# Fitting a nanobody to a strand edge and a helix

How does a protein grip a surface that is both greasy and charged? This site, on the eukaryotic protein 2313_t:CDS:1, posed that problem. A strand offered exposed backbone and phenylalanine rings, a helix ran alongside, and lysines and an arginine lay among the nonpolar groups. We never made or assayed any of these nanobodies, so every structure and binding effect is a computed prediction.

The target sequence, possibly one domain of a larger protein, was: MSEQQANNSTNTSQAADDKKEGAEHINLKVVGNDHNEVFFKIKRTTQLKKLMEAYCERQGKAMASVRFLYDGERIQAHHTPAELDMEDGDAIDVMVEQLGGAVSF

The starting nanobody was: QVQLVESGGGLVQAGGSLRLSCGASGTVIGVKSVGWYRQASGKQRELVASIIGDDMMYYADSVKGRFTISRDNAKNTVYLQMNSLKPEDTAVYYCKASIYERGILVDYWGQGTQVTVSS

Modelled complex:
């Protein structure tokens, strides 16, 4: 029964210091291009689609308008934190999808 | 039809702790999410924490590290453990459940419980 392994000054872990969640859940920080941060705690086996949808709903953004990056690589909806070897306290970057070239003539 | 009842509010000194409970009456099946919102006097209601399914939680930046949302499915109850309370946490706290009913997502709100944190 331990807190998370987050050894950072922000102390984003331990949300439930009464239960070991580090084995099943990790804390992830989702960072928008405006530098705002949204914090999620998620099971390592949950598809990141769920996190991406929750972020977009919270921020009032359409899923199609953004992309999510981990270590510079695009996250696919079916990925899980475990598949991407994410660790407690890791960050996901949100970038604006480049608008498609709908150029009218 | 689901009815939500919050409990556990009260007066507490800064630095103290409270645990809020959100109990549901009736049969509760298909819960997508349960969230805790708060509304301070003169302010808009804001989302504080939510549990989505039983595998993901969200926390507002202002409470991260201090508040913990959890769920006891056996009791049909969602808890908000609030530690290191500050005067700015003073508000009426509301529980909202989003539940699938016949394939439609329906929101239910409790009546709220007052939390007052004195300095």
């Amino acid at each position: 029964m331990s807190e998370q392994q987050a050894n950072n000054s922000t102390n984003t872990s331990q949300a439930a210091d009464d239960k070991k969640e580090g084995a099943e859940h990790i804390n992830l920080k989702v960072v928008g291009n405006d530098h705002n941060e949204v914090f999620f705690k998620i099971k390592r086996t949950t598809q990141l689609k769920k996190l991406m949808e929750a972020y977009c709903e919270r921020q009032g953004k359409a899923m199609a308008s953004v992309r999510f990056l981990y270590d510079g690589e695009r996250i696919q909806a079916h990925h899980t934190p475990a598949e991407l070897d994410m660790e407690d306290g890791d960050a996901i970057d949100v970038m604006v999808e480049q608008l498609g070239g709908a150029v009218s003539f | 039809q689901v009815q939500l009842v919050e409990s556990g509010g009260g007066l507490v000194q800064a630095g103290g702790s409270l645990r809020l409970s959100c109990g549901a009456s009736g049969t509760v099946i298909g819960v997508k999410s349960v969230g805790w919102y708060r509304q301070a006097s003169g302010k808009q209601r804001e989302l504080v924490a939510s549990i989505i399914g039983d595998d993901m939680m969200y926390y507002a930046d202002s409470v991260k590290g201090r508040f913990t949302i959890s769920r006891d499915n056996a009791k049909n109850t969602v808890y908000l453990q609030m530690n290191s309370l500050k005067p700015e946490d003073t508000a009426v706290y509301y529980c909202k459940a989003s539940i699938y009913e016949r394939g439609i997502l329906v929101d239910y709100w409790g009546q709220g419980t007052q939390v007052t944190v004195s300095s």

Numbering runs sequentially along each chain, without an antibody scheme. At the outset, the binder's CDR2 lay along the target's strand from Phe39 to Lys43 and touched its helix at Lys50, Leu51 and Arg58. In the binder's framework, Leu47 rested on target Arg58, and Asp61 and Lys64 on target Phe39.

A script chose the swaps, all of them in the binder. Each variant was compared with the parent sequence, meaning the best design up to that point.

## D55W

Introduced into the binder, D55W compromised the predicted affinity. Asp55, in CDR2, had paired its backbone with target Lys43, hydrogen-bonded to Thr46 and formed a salt bridge with Lys50. Tryptophan brought bulk and no charge, plausibly a poor trade in this polar corner, and the variant had no reliable binding pose.

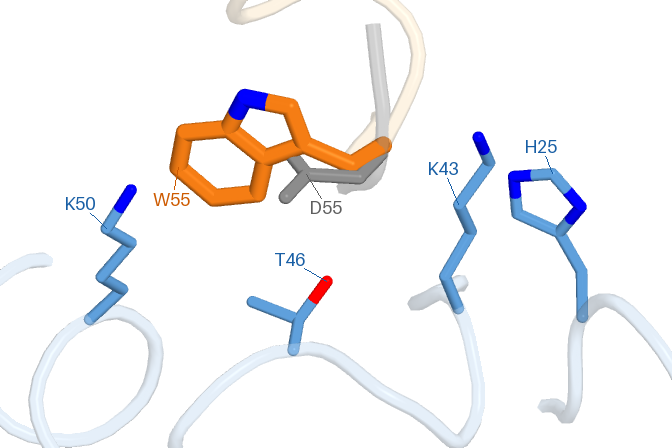
D55W near target Lys43, Thr46 and Lys50, with the old side chain gray, the new one orange and target residues blue. The close-ups each come from a single predicted structure, whose polar contacts are dashed; the description keeps to bonds found in a majority of the models.

## D54N and Y58R

The variant with D54N and Y58R was predicted to bind the target less well. In CDR2, Asp54 had only grazed target His25 and Lys43, while Tyr58 had rested on Val38, Phe40 and Arg58. The new placement was uncertain. Losing an acid and adding a base may both have been unwelcome on this positive surface.

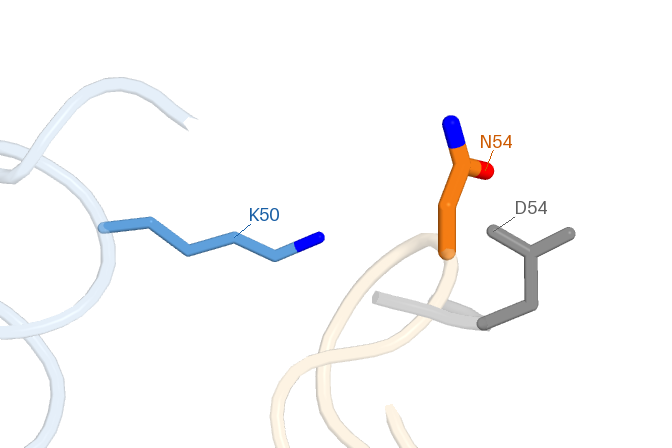
D54N overlaid on the parent's pose, with target Lys50.

## M57Y

For M57Y, the computed binding verdict was unfavorable. Met57 had shared a backbone hydrogen bond with target Lys41 and leaned against that residue. Tyrosine could offer the same backbone, so perhaps its stiff ring fitted less easily than a flexible methionine, but no dependable structure emerged to show this.

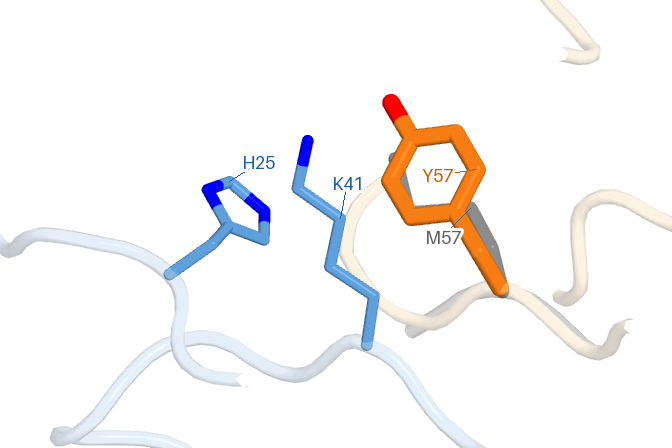
M57Y beside target His25 and Lys41.

## I52R and D55T

Together, I52R and D55T lowered the expected affinity. Ile52, in CDR2, had touched target Lys50 and hydrogen-bonded to it through the backbone. The swaps put a positive charge near that lysine and removed its salt-bridge partner, Asp55. Either could explain why the complex became poorly defined.

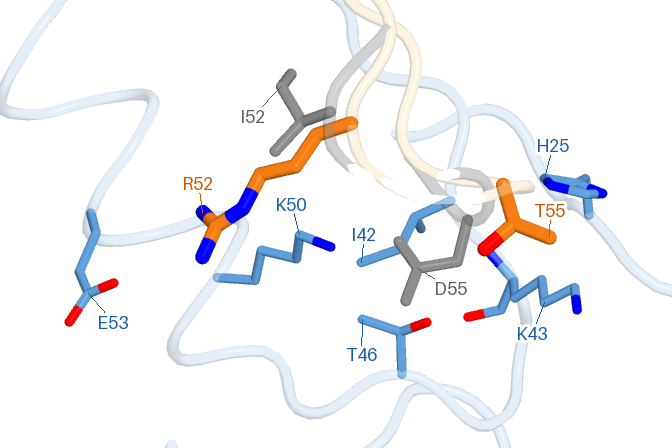
I52R and D55T overlaid on the parent's pose, with target Lys43, Thr46, Lys50 and Glu53.

## Y58T

The Y58T variant was expected to bind about as well as the parent sequence. Tyrosine had covered target Val38, Phe40 and Arg58. In a shifted pose, threonine still touched Phe40 and hydrogen-bonded to Arg58 and the backbone of Phe39. Polar bonds apparently made up for the lost ring, but with no gain, the swap was not kept.

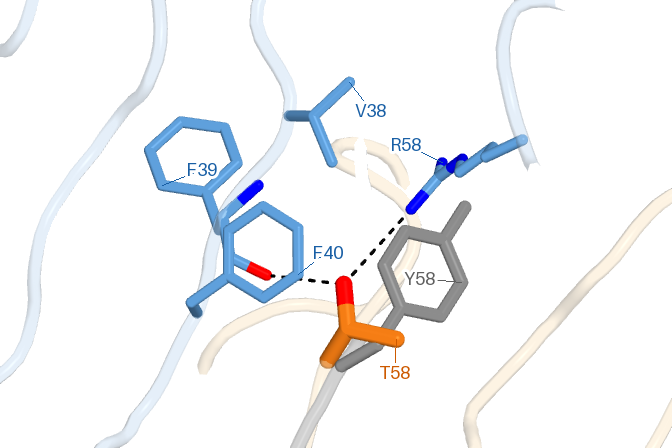
Y58T among target Val38, Phe39, Phe40 and Arg58.

## D55S

Looking at D55S, the prediction for binding was unfavorable. Serine was small and could still hydrogen-bond, but it could not replace the aspartate's salt bridge to target Lys50. No trustworthy pose was found, which suggested that the trouble at this position went beyond bulk.

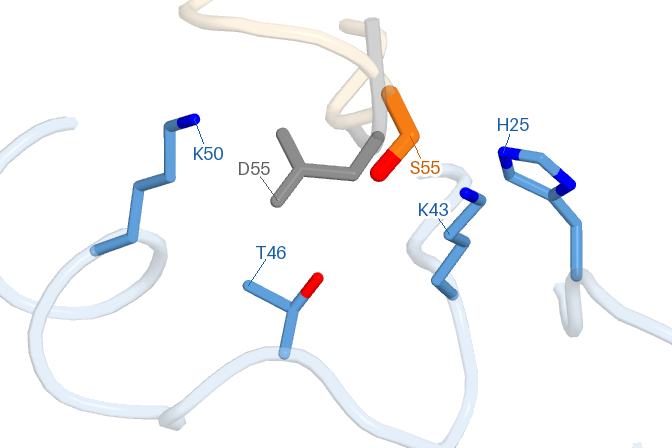
D55S overlaid on the parent's pose, with target Lys43, Thr46 and Lys50.

## I52L

Introduced into the binder, I52L improved the predicted affinity. Leucine kept the backbone hydrogen bond to target Lys50 but lost isoleucine's packing against it, so the contacts did not explain the gain. Moving the branch point away from the backbone may have eased the loop's shape. This variant became the parent sequence.

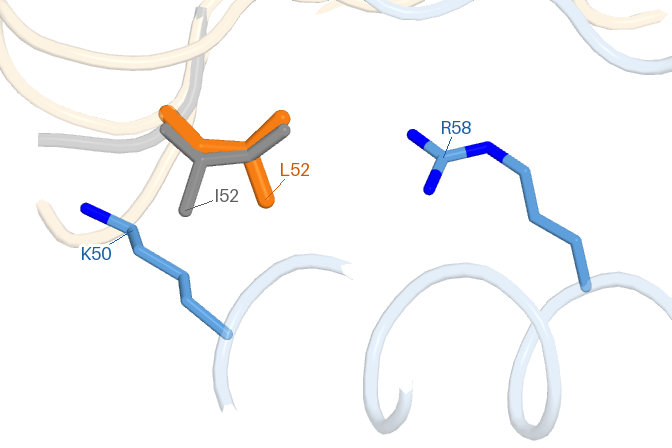
I52L with target Lys50 and Arg58.

## L52S and Y58K

The variant with L52S and Y58K was predicted to bind far worse, and it could not be placed with confidence. Leu52 had held target Lys50 through its backbone, and Tyr58 had covered Val38, Phe40 and Arg58. Two large nonpolar surfaces disappeared, and the new lysine risked repelling target Arg58, though the effects could not be separated.

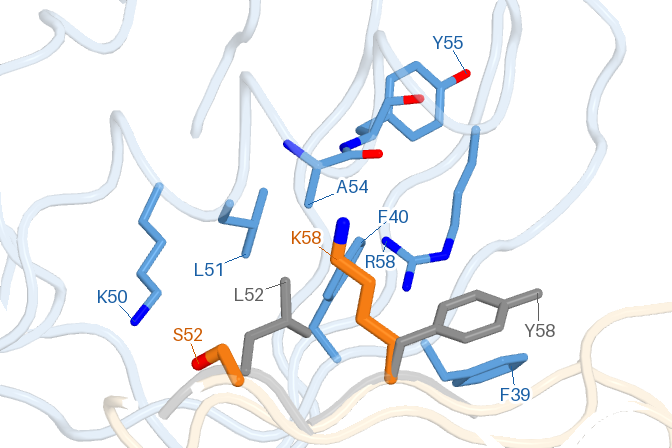
L52S and Y58K overlaid on the parent's pose, with target Phe40, Lys50, Ala54 and Arg58.

## D55V

For D55V, the computed verdict was strongly unfavorable. Valine was close to aspartate in size, but its side chain could neither hydrogen-bond to target Thr46 nor pair with the charge of Lys50. The binder found no convincing pose, again pointing to the value of the carboxylate.

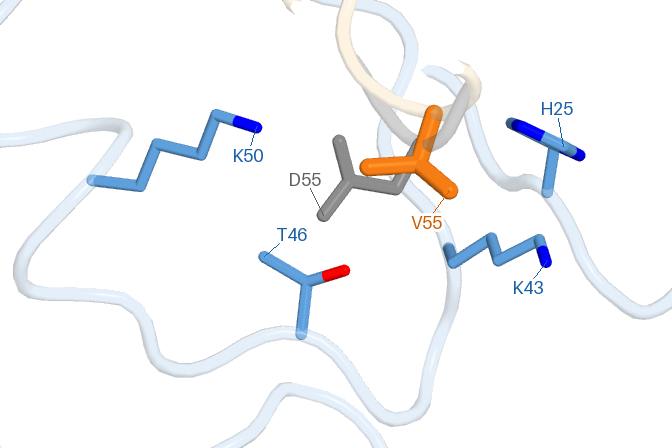
D55V overlaid on the parent's pose, with target Lys43, Thr46 and Lys50.

## D55Y

Placed in the binder, D55Y reduced the modelled affinity. Tyrosine kept the backbone bond to target Lys43 and the packing against Lys43, Thr46 and Lys50. However, the Thr46 hydrogen bond and Lys50 salt bridge were gone, as was binder Leu52's backbone bond to Lys50. Binder Asp54 gained a salt bridge with target Lys43, which apparently did not repay those losses.

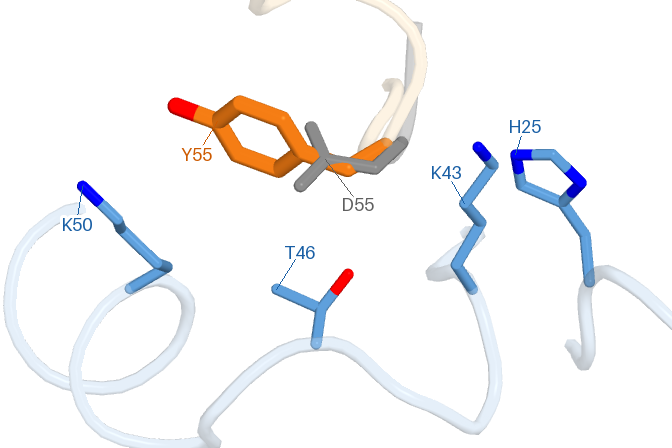
D55Y among target Lys43, Thr46 and Lys50.

## S50D and D55M

The variant with S50D and D55M was expected to bind much more weakly, and its position on the target was unresolved. Binder Ser50, in CDR2, had made no lasting contact, whereas Asp55 had engaged target Thr46 and Lys50. The pair preserved net charge, suggesting that an acid elsewhere was no substitute, although Asp50 may have done harm of its own.

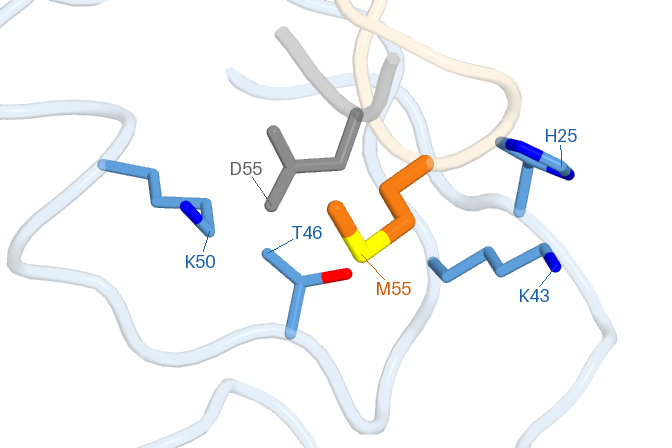
D55M near target Lys43, Thr46 and Lys50.

## Y58F and Y59R

Looking at Y58F with Y59R, the expected effect on binding was unfavorable. Tyr58 had lain on target Val38, Phe40 and Arg58, and its CDR2 neighbor Tyr59 had paired backbones with Phe39. Losing a hydroxyl was the milder chemical change, and adding a positive charge the more drastic, but with an uncertain pose neither could be singled out.

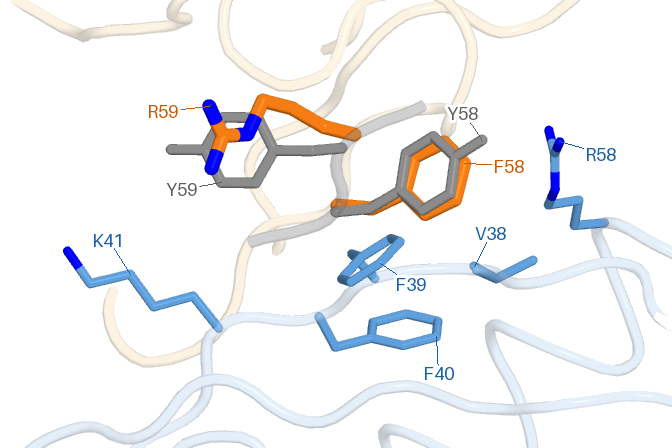
Y58F and Y59R near target Val38, Phe39, Phe40 and Arg58.

## L52F

Introduced into the binder, L52F raised the predicted affinity. Like leucine, phenylalanine hydrogen-bonded to target Lys50 through its backbone, but it also reached Ala54 on the helix. Alanine's small side chain leaves room for a ring, and covering that nonpolar spot plausibly supplied the gain. Phe52 entered the parent sequence.

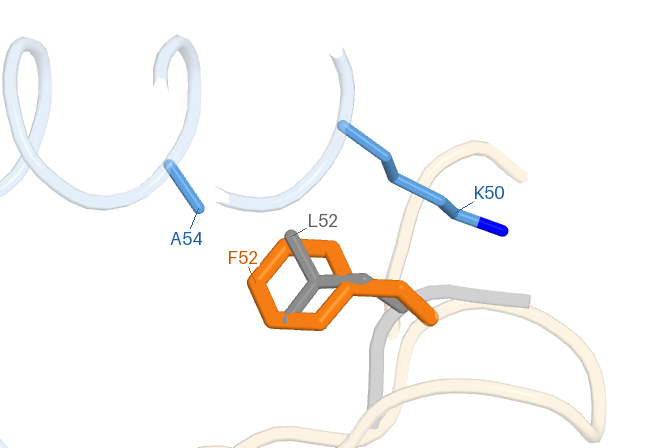
L52F with target Lys50 and Ala54, the earlier binder overlaid on the new pose.

## M56L and Y58F

The variant with M56L and Y58F was predicted to bind better. Leu56, in CDR2, sat where methionine had, against target Phe40, Ile42, Lys50 and Leu51. Phe58 still covered Val38, Phe40 and Arg58, while giving up a hydrogen bond that tyrosine had made to Arg58 in this parent. A less flexible leucine or a less polar ring might have suited the greasy groove, but neither was tried alone. Both were carried forward.

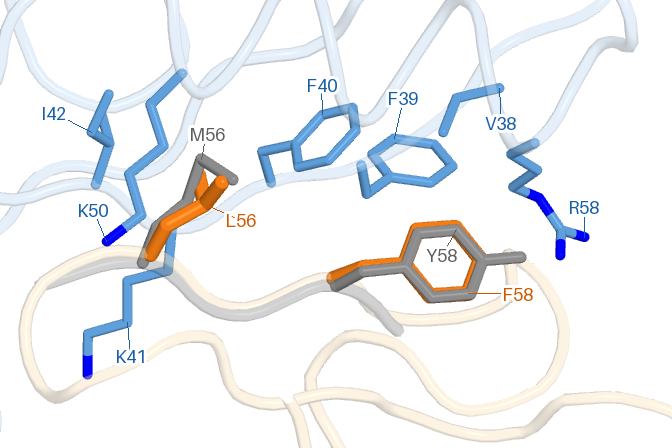
M56L and Y58F against target Val38, Phe40, Ile42, Lys50 and Arg58.

## D55G and F58Y

For D55G with F58Y, the computed binding verdict was heavily unfavorable, and no pose was convincing. Tyrosine had already been accommodated beside target Phe40 and Arg58 in earlier parents. Suspicion therefore fell mainly on glycine, which removed the side chain that engaged Thr46 and Lys50 and may have loosened the loop.

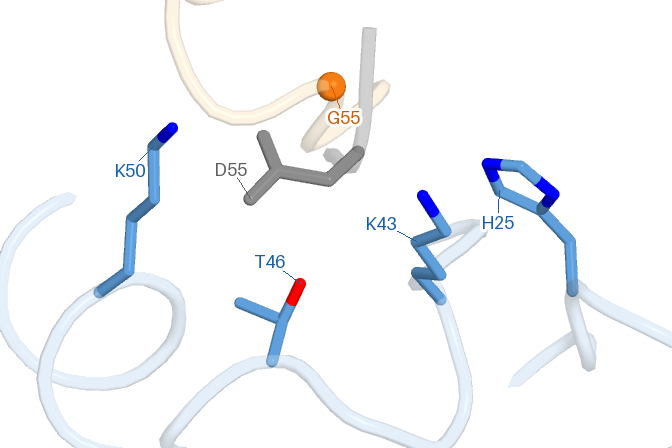
D55G overlaid on the parent's pose, with target Lys43, Thr46 and Lys50.

## F52D and Y59H

Together, F52D and Y59H sharply compromised the predicted affinity. His59 kept the backbone bond to target Phe39, but Asp52 held neither Lys50 nor Ala54. Binder Asp54 exchanged its backbone bond to target His25 for a salt bridge with Lys50, and binder Asp55 lost its hold on Lys43. The loop's contacts had rearranged, perhaps because a third acid crowded it where the ring had been.

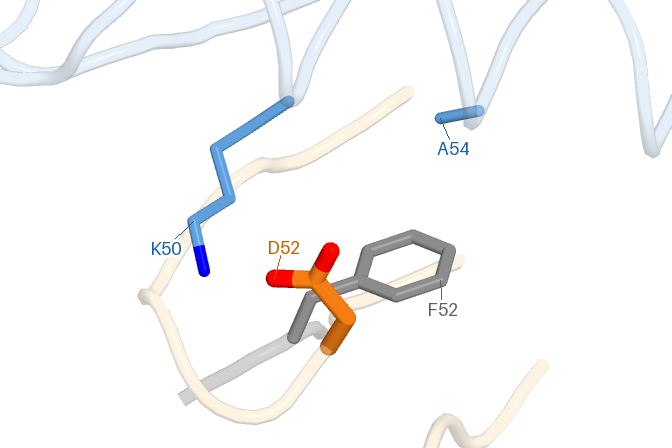
F52D with target Lys50 and Ala54.

## S33D and E101Q

The variant with S33D and E101Q was expected to bind the target better. Neither position 33, in CDR1, nor position 101, in CDR3, made persistent contact before or after, and net charge was unchanged. The contacts thus offered no explanation, though relocating a negative charge might have acted indirectly. Both swaps joined the parent sequence.

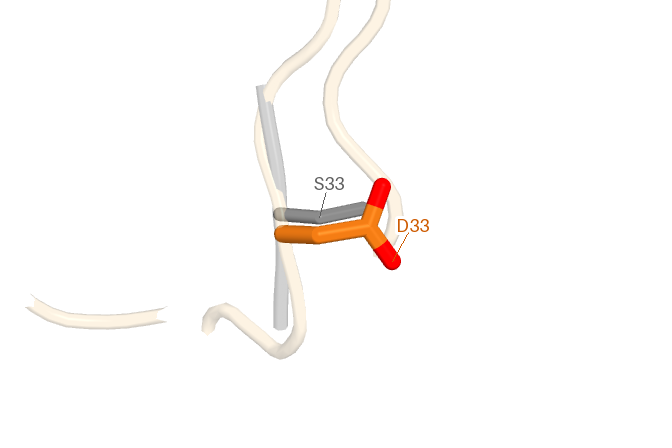
S33D, with no target residue close enough to be drawn.

## D55K and Y59F

Looking at D55K with Y59F, the binding prediction was very unfavorable, with no well-defined complex. Tyr59 had bonded to target Phe39 through its backbone, which phenylalanine could also do. The likelier cause was the charge reversal, which turned Asp55's attraction to target Lys50 into potential repulsion.

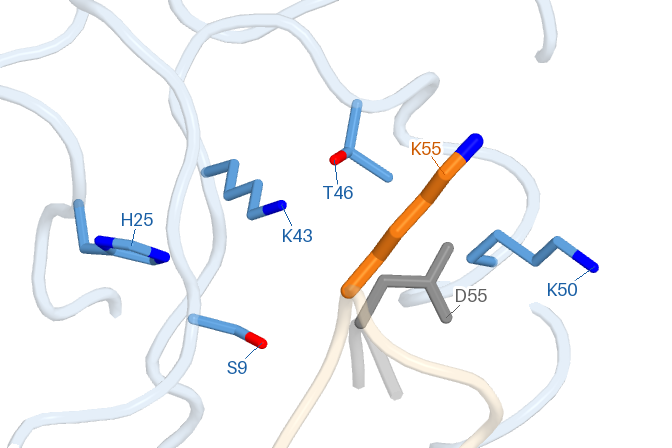
D55K near target Lys43, Thr46 and Lys50.

## G53R and D55A

Introduced together, G53R and D55A greatly reduced the expected affinity and left the pose in doubt. Gly53, in CDR2, had just brushed target Lys50. Arginine added bulk and like charge there, while alanine removed Asp55's salt bridge to the same lysine. Either change could have unsettled the loop.

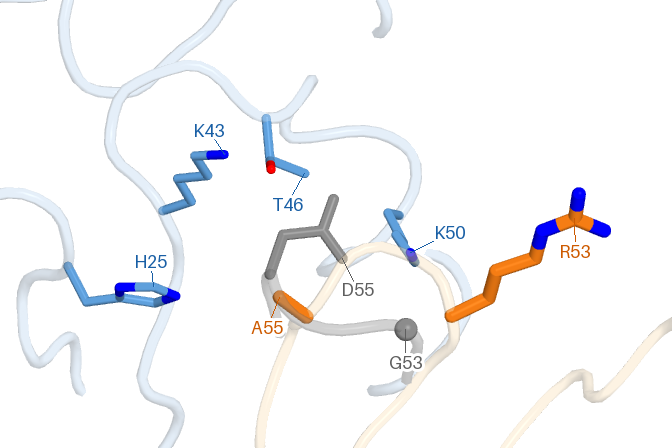
G53R and D55A overlaid on the parent's pose, with target Lys43, Thr46 and Lys50.

## The resulting design

The best design carried S33D, I52F, M56L, Y58F and E101Q relative to the start, and it was predicted to bind far better. Its confidently modelled interface also included a salt bridge from binder Lys32 to target Glu57, which could not be credited to any one swap.

Its sequence was: QVQLVESGGGLVQAGGSLRLSCGASGTVIGVKDVGWYRQASGKQRELVASIFGDDLMFYADSVKGRFTISRDNAKNTVYLQMNSLKPEDTAVYYCKASIYQRGILVDYWGQGTQVTVSS

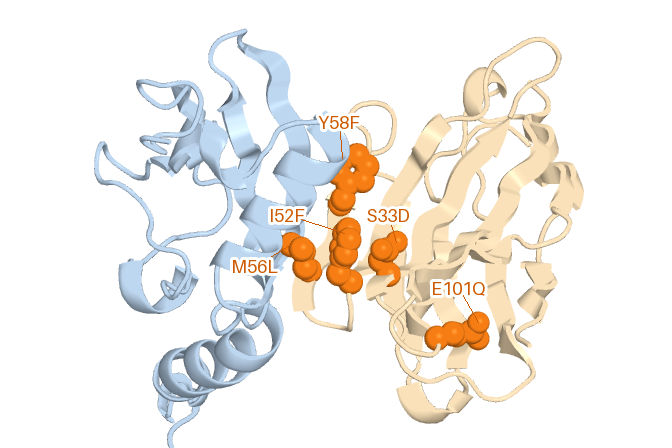
The final complex, with the target pale blue, the binder pale orange and the side chains that differ from the start as orange spheres.

## What this target wants from a binder

The predictions favored a CDR2 that followed the target's strand, with the backbones of binder residues 55, 57 and 59 bonded to target Lys43, Lys41 and Phe39. The clearest side-chain preference was for aspartate at 55, serving target Thr46 and Lys50. Every replacement tried alone weakened predicted binding, as did every pair that included one.

Beside that anchor, the predictions favored nonpolar side chains. Phenylalanine at binder position 52 reached target Ala54, leucine at 56 lay against Phe40, Ile42 and Leu51, and phenylalanine at 58 covered Val38, Phe40 and Arg58. The last two were supported only as a pair, and threonine at 58 had matched tyrosine. Methionine was preferred to tyrosine at 57, and Tyr59 was never bettered. Asp33 and Gln101 helped together, for reasons that remained unclear.

What the predictions disfavored was losing Asp55, making position 52 polar, or adding lysine or arginine to CDR2, although the last two were seen only in double swaps. Overall, they pointed to a paired backbone, one precisely placed acid, and nonpolar side chains filling the space between the target's strand and helix.